Substitutions in a nanobody directed at CheC

The target is the chemotaxis protein CheC from Methanosarcinaceae.

Target sequence: MNIILDKFYYDALDEVGNIGMGNATTALSQLVGKSVSVSGSAFTLLGLNKISSDSEYNRVGAIVKVVGDLNGGFLLMLNQKHSESLSEMLLEQHESDGYMRRSVLVEVANILAGAYYNSLSKFLDLSVIPSIPIISEGSPDDLLKKCSKHFNGKIEHVIGLTTLFEIESEDQYQSMSGDMYMLIDSISMKTILNRIDAMRT

Starting nanobody, numbered sequentially along the chain: QGQLVESGGGLVQPGGSLRLSCADAGSFSNYVSMAWYRQAPGKERELVARIFFGGATNYADFVKGRFTISRDNAKSTLYLQMNSLKPEDTAMYYCARIVLGGGGLDTYWGQGTRVTVSA

Co-folded model of the target and the binder:
Amino acid sequence: MNIILDKFYYDALDEVGNIGMGNATTALSQLVGKSVSVSGSAFTLLGLNKISSDSEYNRVGAIVKVVGDLNGGFLLMLNQKHSESLSEMLLEQHESDGYMRRSVLVEVANILAGAYYNSLSKFLDLSVIPSIPIISEGSPDDLLKKCSKHFNGKIEHVIGLTTLFEIESEDQYQSMSGDMYMLIDSISMKTILNRIDAMRT
Amino acid sequence: QGQLVESGGGLVQPGGSLRLSCADAGSFSNYVSMAWYRQAPGKERELVARIFFGGATNYADFVKGRFTISRDNAKSTLYLQMNSLKPEDTAMYYCARIVLGGGGLDTYWGQGTRVTVSA
């Protein structure tokens, strides 16, 4: 499904993303006591079938269900190496067990999803409640399918972000990358677009 | 935001143990981490232990191995088990709930419970 938004809707959604990423950057920096930067240009409106999965690598995914005035989801994907590095930096430990690594990813996903959905909610005057993140492993396609099953199979739209995490370590920065997706059902997308449209003078 | 109420402080001899509790009348939902801080007279408040929403824990270097932070989500209660107490552990101990706000993290404090370690 190809959906072409005019510039007004696109600019509004991009601004929501930028505000959310700024909040996430601040929160993560405070959490780890180090400089953290989360960057990337947010925006793609896609049908779920059009998300590229040209990578065969297994990823570590964090899945968040969001309910309330909007129904949707959030998916964070990292490769295994980057998920381990992020865990080590947050725990300040060289080695950690699988339970601790999952707990760190839950926390990061909680902050990222919270920041992004808080920005959307504030911008559009909505109320939403994110769930406890669920950690899963699989290909990008497997993770997207698992995420969509949590929403009664009605997720038709995705806002995607390619993200770069830069975290200060001993006078340099460690870079990690991941993919973030905000998955949105048709009713919720209509609500978002209607609220943005109501902002026109 | 709910109210945080600490308890379990008191007077204890060096080498003794105490268990602090923090009841959160609100929900544990919508938080990033919960933590114990302490403040000795004339000093700044400092982190003692932290438990993240996902369950991972951090401890300050000075308490590692002696204190254990835990939570009971069913009772909405945070605990600090303090063993092998030393006189330098004497302080007011505060429970904190750290939440995601509109511009980073916001911290909500309890009123504190006093711990005194003396012979």

All structures and effects on binding described here are computed predictions, not measurements.

The first mutant, S33->P/F52->W, takes the starting nanobody as its reference. S33 in CDR1 grazes target E107, and F52 in CDR2 rests against target L31 and E107. The pair is predicted to destabilize the complex greatly. No reliable binding geometry emerges, perhaps because proline constrains the backbone or tryptophan is too bulky.

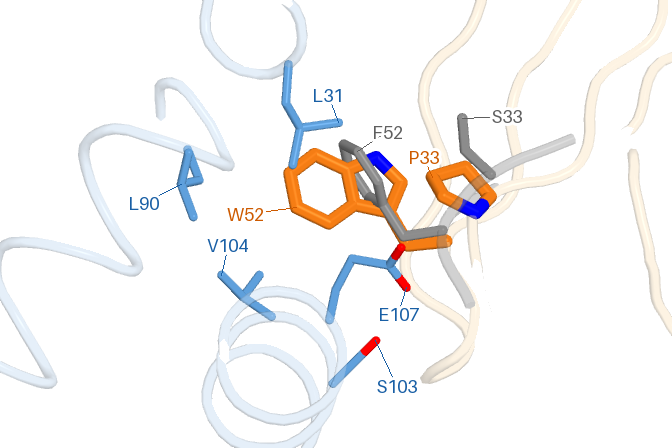
F52->W and S33->P near target L31 and E107, with old side chains gray, new ones orange and target residues blue. The close-ups each come from a single predicted structure, whose polar contacts are dashed; the text goes by what most predictions agree on, which may be fewer bonds.

V32->S/S33->A/L100->N alters S33 along with V32, which contacts target I111, and L100 in CDR3, which lies over target G114 and A115. This mutant ranks far lower and cannot be placed with confidence. Polar side chains probably make poor partners for this nonpolar stretch of helix.

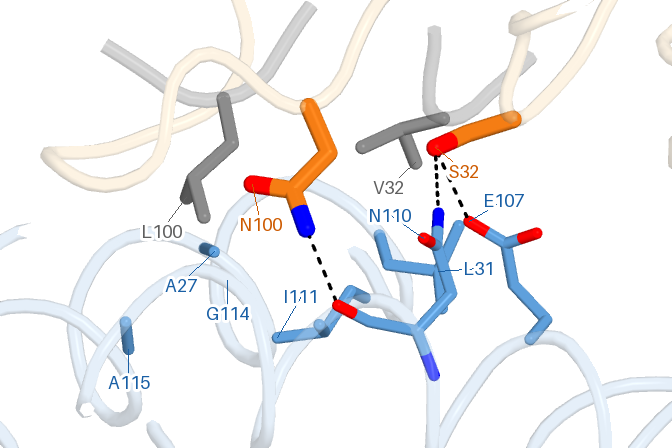
L100->N and V32->S beside target I111, G114 and A115.

F53->L/A56->R/L100->Y changes L100 and two CDR2 residues. F53 lies against target V106, N110 and I132, with a backbone hydrogen bond to target E107, while A56 skims target L91, M100 and S103. The substitutions are predicted to diminish binding. The nanobody docks differently, with L53 near target S121 and D125 to S127, R56 at target G68 and D69, and Y100 bonded to the backbone of target V128. These contacts say little about how each substitution suits the original site.

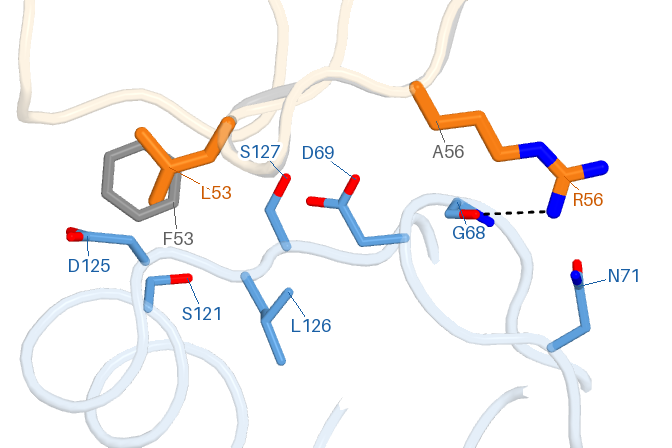
F53->L and A56->R near target G68, D69 and S127, with the old binder laid onto the new pose.

In F52->Y/F53->M/L100->Y, the residues replaced cover target L31, I132 and G114, respectively, among others. A large loss of binding is predicted, with no dependable placement. The tyrosine hydroxyls may be costly to bury, although the three effects cannot be separated.

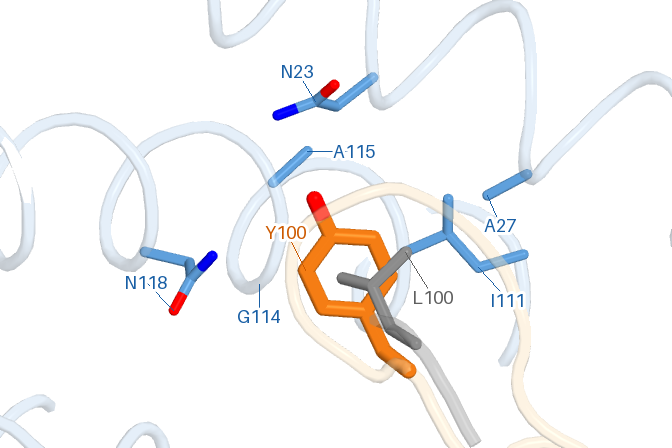
L100->Y near target G114, A115 and N118.

V32->L/L105->T enlarges the partner of target I111 and shortens a CDR3 leucine that touches target A27, Q30 and L31. It ranks lower than the reference. L32 reaches target L31 as well as I111, while T105 adds a hydrogen bond to target Q30 but leaves target L31. The new bond apparently does not repay the lost nonpolar contact or possible crowding at position 32.

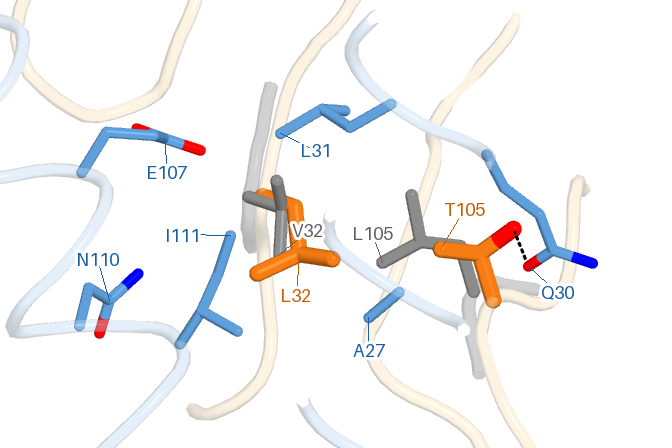
L105->T and V32->L with target A27, Q30, L31 and I111.

F52->K/L100->Y/L105->N replaces F52 and L105, which both meet target L31, and the leucine over target G114 and A115. The complex is predicted to be much less stable, and its geometry becomes uncertain. Putting charged or polar groups against target L31 is a plausible cause.

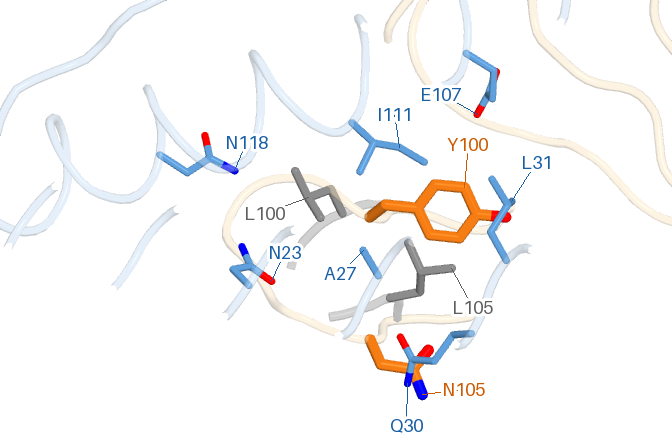
L100->Y and L105->N near target A27, Q30 and L31, with the mutant laid onto the reference pose.

A56->L/G103->D changes two residues in only light contact, A56 with target L91, M100 and S103, and G103 in CDR3 with target N23 and T26. The pair is predicted to boost binding greatly, and this mutant becomes the reference. L56 meets target V104 and E107, the backbones of G55 and L56 bond to target E107, and D103 hydrogen-bonds to target T26. F53 trades target V106 for S131, L100 gains target N23, and G54 loses its bond to target S103. Fuller packing by leucine, the carboxylate's bond to threonine, or both may explain the gain.

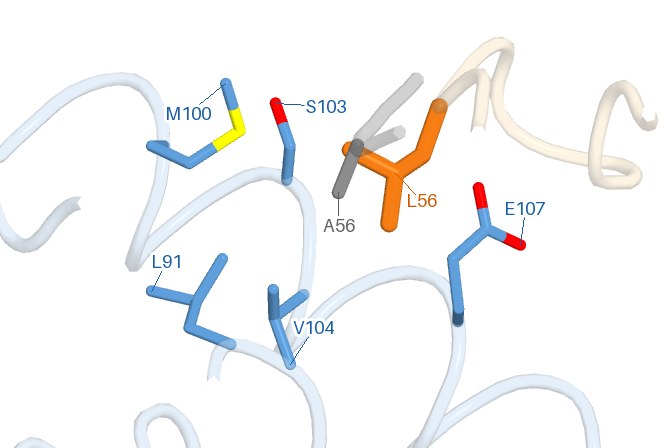
A56->L among target L91, M100, V104 and E107.

Y31->Q/G55->N involves residues that bond through their backbones, Y31 to target N110 and G55 to target E107. The mutant ranks below the new reference. Q31 keeps its bond, but N55 merely brushes target Y99, and L56 leaves target E107 while gaining target L91. Glycine may allow a CDR2 turn that asparagine holds less well.

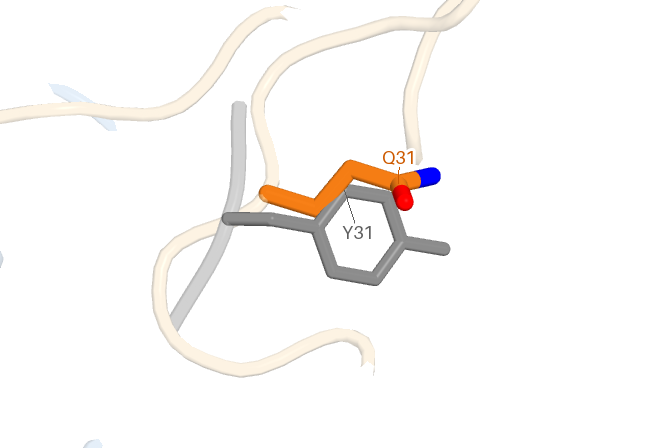
Y31->Q, with no target residue close enough to be drawn.

G101->T/G104->K adds side chains to CDR3 glycines whose backbones bond to target N23. Predicted binding falls sharply, and no convincing arrangement is found. The loop probably needs glycine's small size or flexibility to approach this helix.

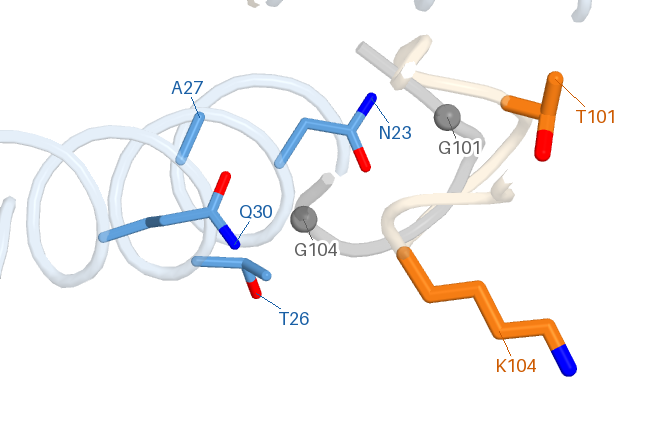
G104->K and G101->T beside target N23, T26, A27 and Q30.

In G54->Y/L56->V/L100->D, the original G54 bonds to target E107, L56 contacts target V104 and E107, and L100 covers target N23, G114 and A115. The result ranks far lower, without a trustworthy pose. A ring in the CDR2 turn or a charge on the nonpolar patch could each be responsible.

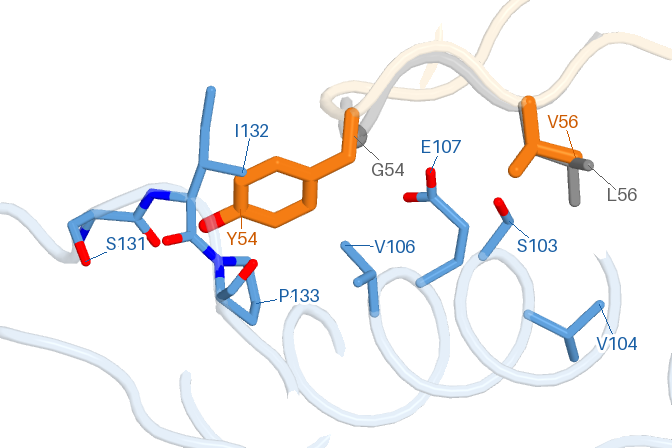
G54->Y and L56->V near target S103, V104 and E107, with the mutant laid onto the reference pose.

R50->Y/G55->R/G104->I replaces R50 in CDR2, now in faint contact with target L31, and glycines bonded to target E107 and N23. These changes are predicted to destabilize the complex severely. The docking is unresolved, possibly because bulky side chains keep both loop backbones from their partners.

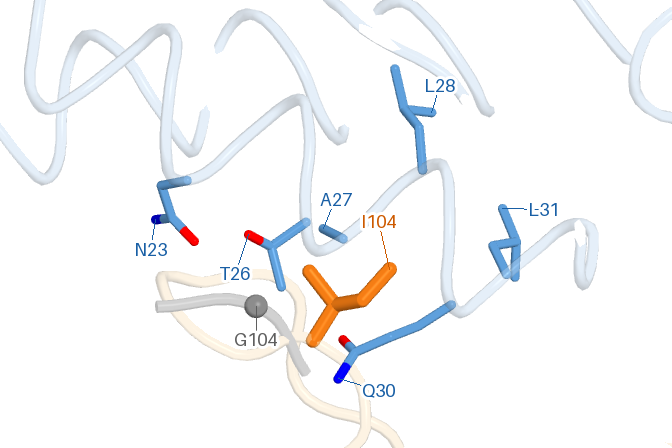
G104->I near target N23, A27 and Q30, with the mutant laid onto the reference pose.

V32->F/G55->Y puts aromatic rings where valine touches target I111 and glycine bonds to target E107. It ranks far below the reference and has no well-defined position on the target. One or both sites may lack room for a ring.

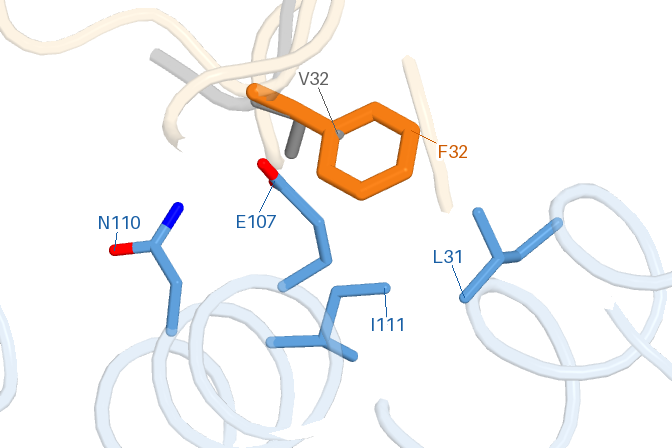
V32->F with target L31, E107, N110 and I111.

G102->M/G104->T changes G102, which grazes target N23, and G104, which bonds to it. Binding is predicted to diminish. The nanobody shifts, so that M102 reaches target I19 and K122 and bonds through its backbone to target N23, while S33 and R50 engage target Q30. However, positions 103, 104 and 105 lose their hydrogen bonds to target T26, N23 and Q30, respectively, which seems to outweigh the additions.

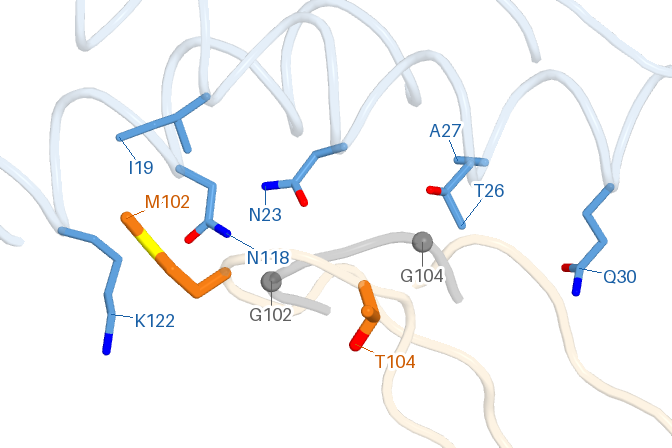
G104->T and G102->M near target I19, N23 and K122.

In S33->Y/F52->L/F53->L, the serine has no steady partner, F52 contacts target L31 and E107, and F53 lies along target N110 and S131 to P133. The combination is predicted to stabilize the complex and is carried forward as the reference. Y33 now covers target L31, L52 stays against target E107, and L53 contacts target N110 and I132 while its backbone bonds to target E107. G54 regains its bond to target S103, as G55 and L56 lose theirs to target E107. The smaller residue at 52 may make room for the tyrosine, though no substitution is tested alone.

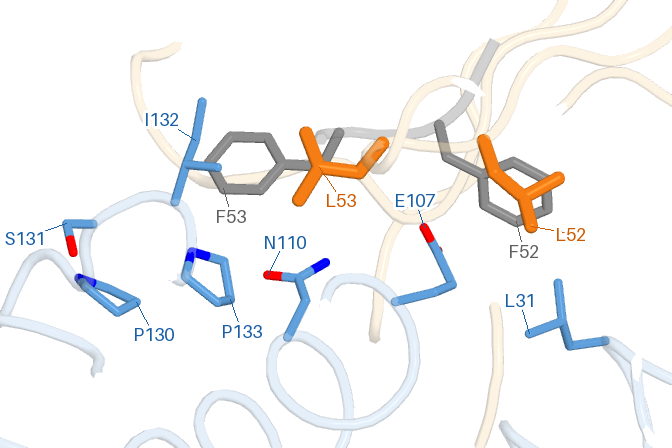
F53->L and F52->L with target L31, E107, N110 and I132.

N30->T/L53->R/G104->N alters a CDR1 residue at the edge of target P130 to I132, the leucine against target N110 and I132, and a glycine bonded to target N23. It ranks far lower, with no credible docking. Arginine may suit the partly nonpolar site poorly, and asparagine may disturb CDR3.

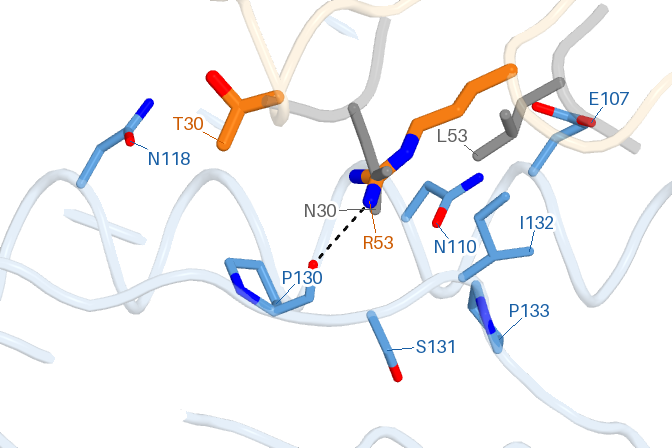
L53->R and N30->T near target N110 and P130 to P133.

V32->G/G104->S removes the side chain touching target I111 and adds a small one where the backbone meets target N23. The prediction is a steep drop in binding, and the pose is uncertain. A cavity at 32 or a less adaptable backbone at 104 could account for it.

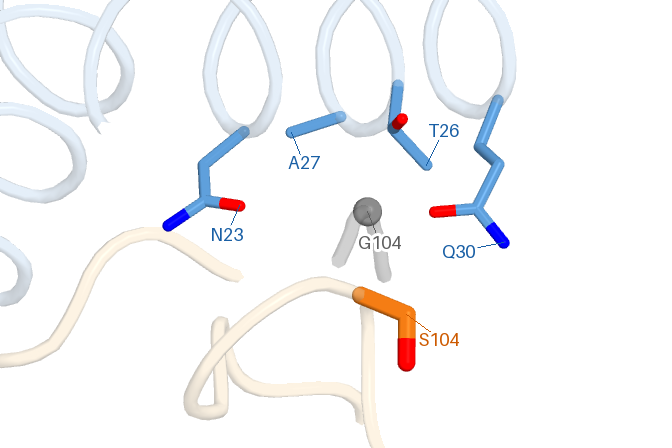
G104->S beside target N23, T26, A27 and Q30.

R50->K/L53->F/D103->G restores two starting residues and exchanges one basic residue for another. In the reference, R50 bonds to the backbone of target L31, L53 contacts target N110 and I132, and D103 bonds to target T26. The mutant ranks lower. K50 preserves its bond, and F53 keeps the leucine's partners and adds target V106, but G103 loses the bond to target T26. That loss is the most visible explanation, although it is not isolated.

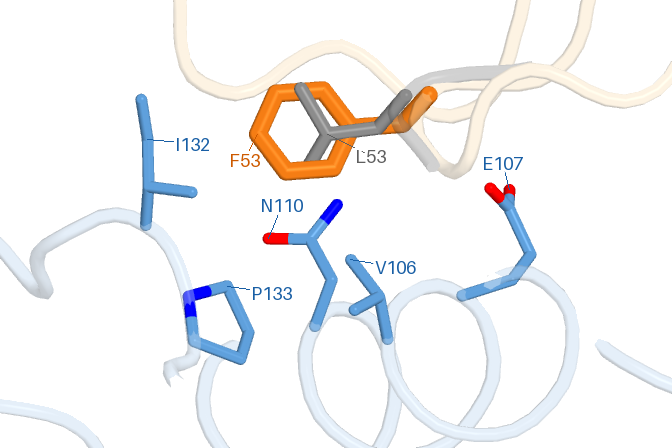
L53->F among target V106, E107, N110 and I132.

Y31->K/G54->R/L100->I changes Y31, bonded to target N110, G54, bonded to target S103 and E107, and L100, lying over target N23, G114 and A115. Together they are predicted to destabilize the complex greatly. K31 has no steady contact, and L53 loses target N110. R54 lies against target V106, E107 and I132 without the bond to target S103, and I100 trades target N23 for N118. Arginine may be intruding on the surface that L53 occupies.

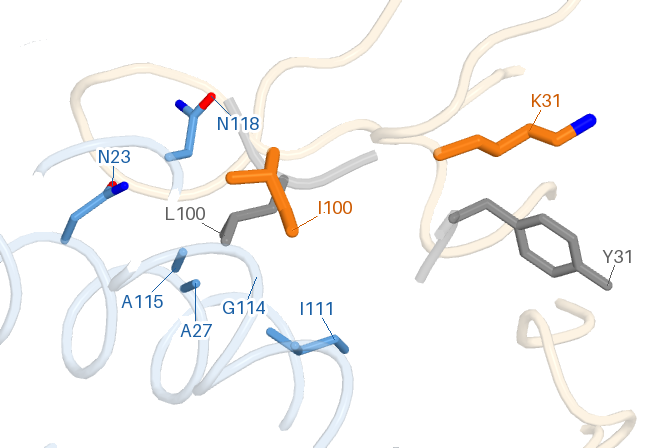
L100->I and Y31->K, with target N23, G114, A115 and N118.

The best design is therefore S33->Y/F52->L/F53->L/A56->L/G103->D, which ranks far higher than the starting nanobody and has a confidently predicted interface.

Final sequence: QGQLVESGGGLVQPGGSLRLSCADAGSFSNYVYMAWYRQAPGKERELVARILLGGLTNYADFVKGRFTISRDNAKSTLYLQMNSLKPEDTAMYYCARIVLGGDGLDTYWGQGTRVTVSA

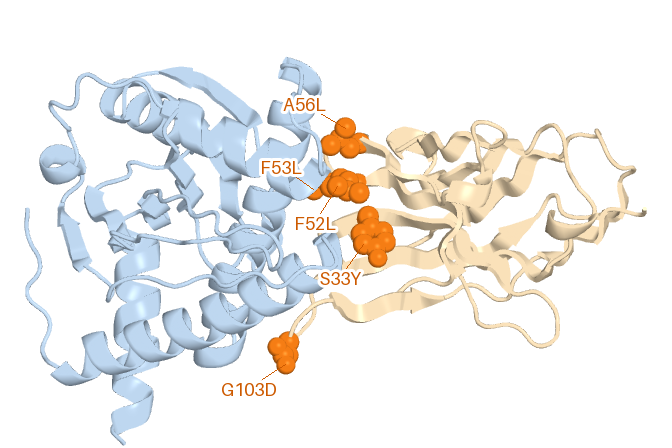
The final complex, with the target pale blue, the binder pale orange and side chains that differ from the start as orange spheres.

The predictions favor a binder that covers the CheC helices with moderately sized nonpolar side chains: V32 on target I111, L52 against target E107, L53 on target N110 and I132, L56 on target L91, M100 and S103, L100 over target G114 and A115, and L105 on target A27 and Q30. Tyrosine at 33, in the company of leucines at 52 and 53, suits target L31. The favored polar side chains have specific partners, with R50 bonding to the backbone of target L31 and D103 to target T26.

The predictions also favor keeping the backbone hydrogen bonds from Y31 to target N110, from G54 to target S103 and E107, and from G101 and G104 to target N23. They argue against adding side chains at 54, 55, 101 or 104, resizing V32, and putting polar or charged groups at the nonpolar positions. Because every mutant combines substitutions, these preferences are inferences, best supported at 32, 100 and 104, where varied replacements all occur in lower-ranking mutants.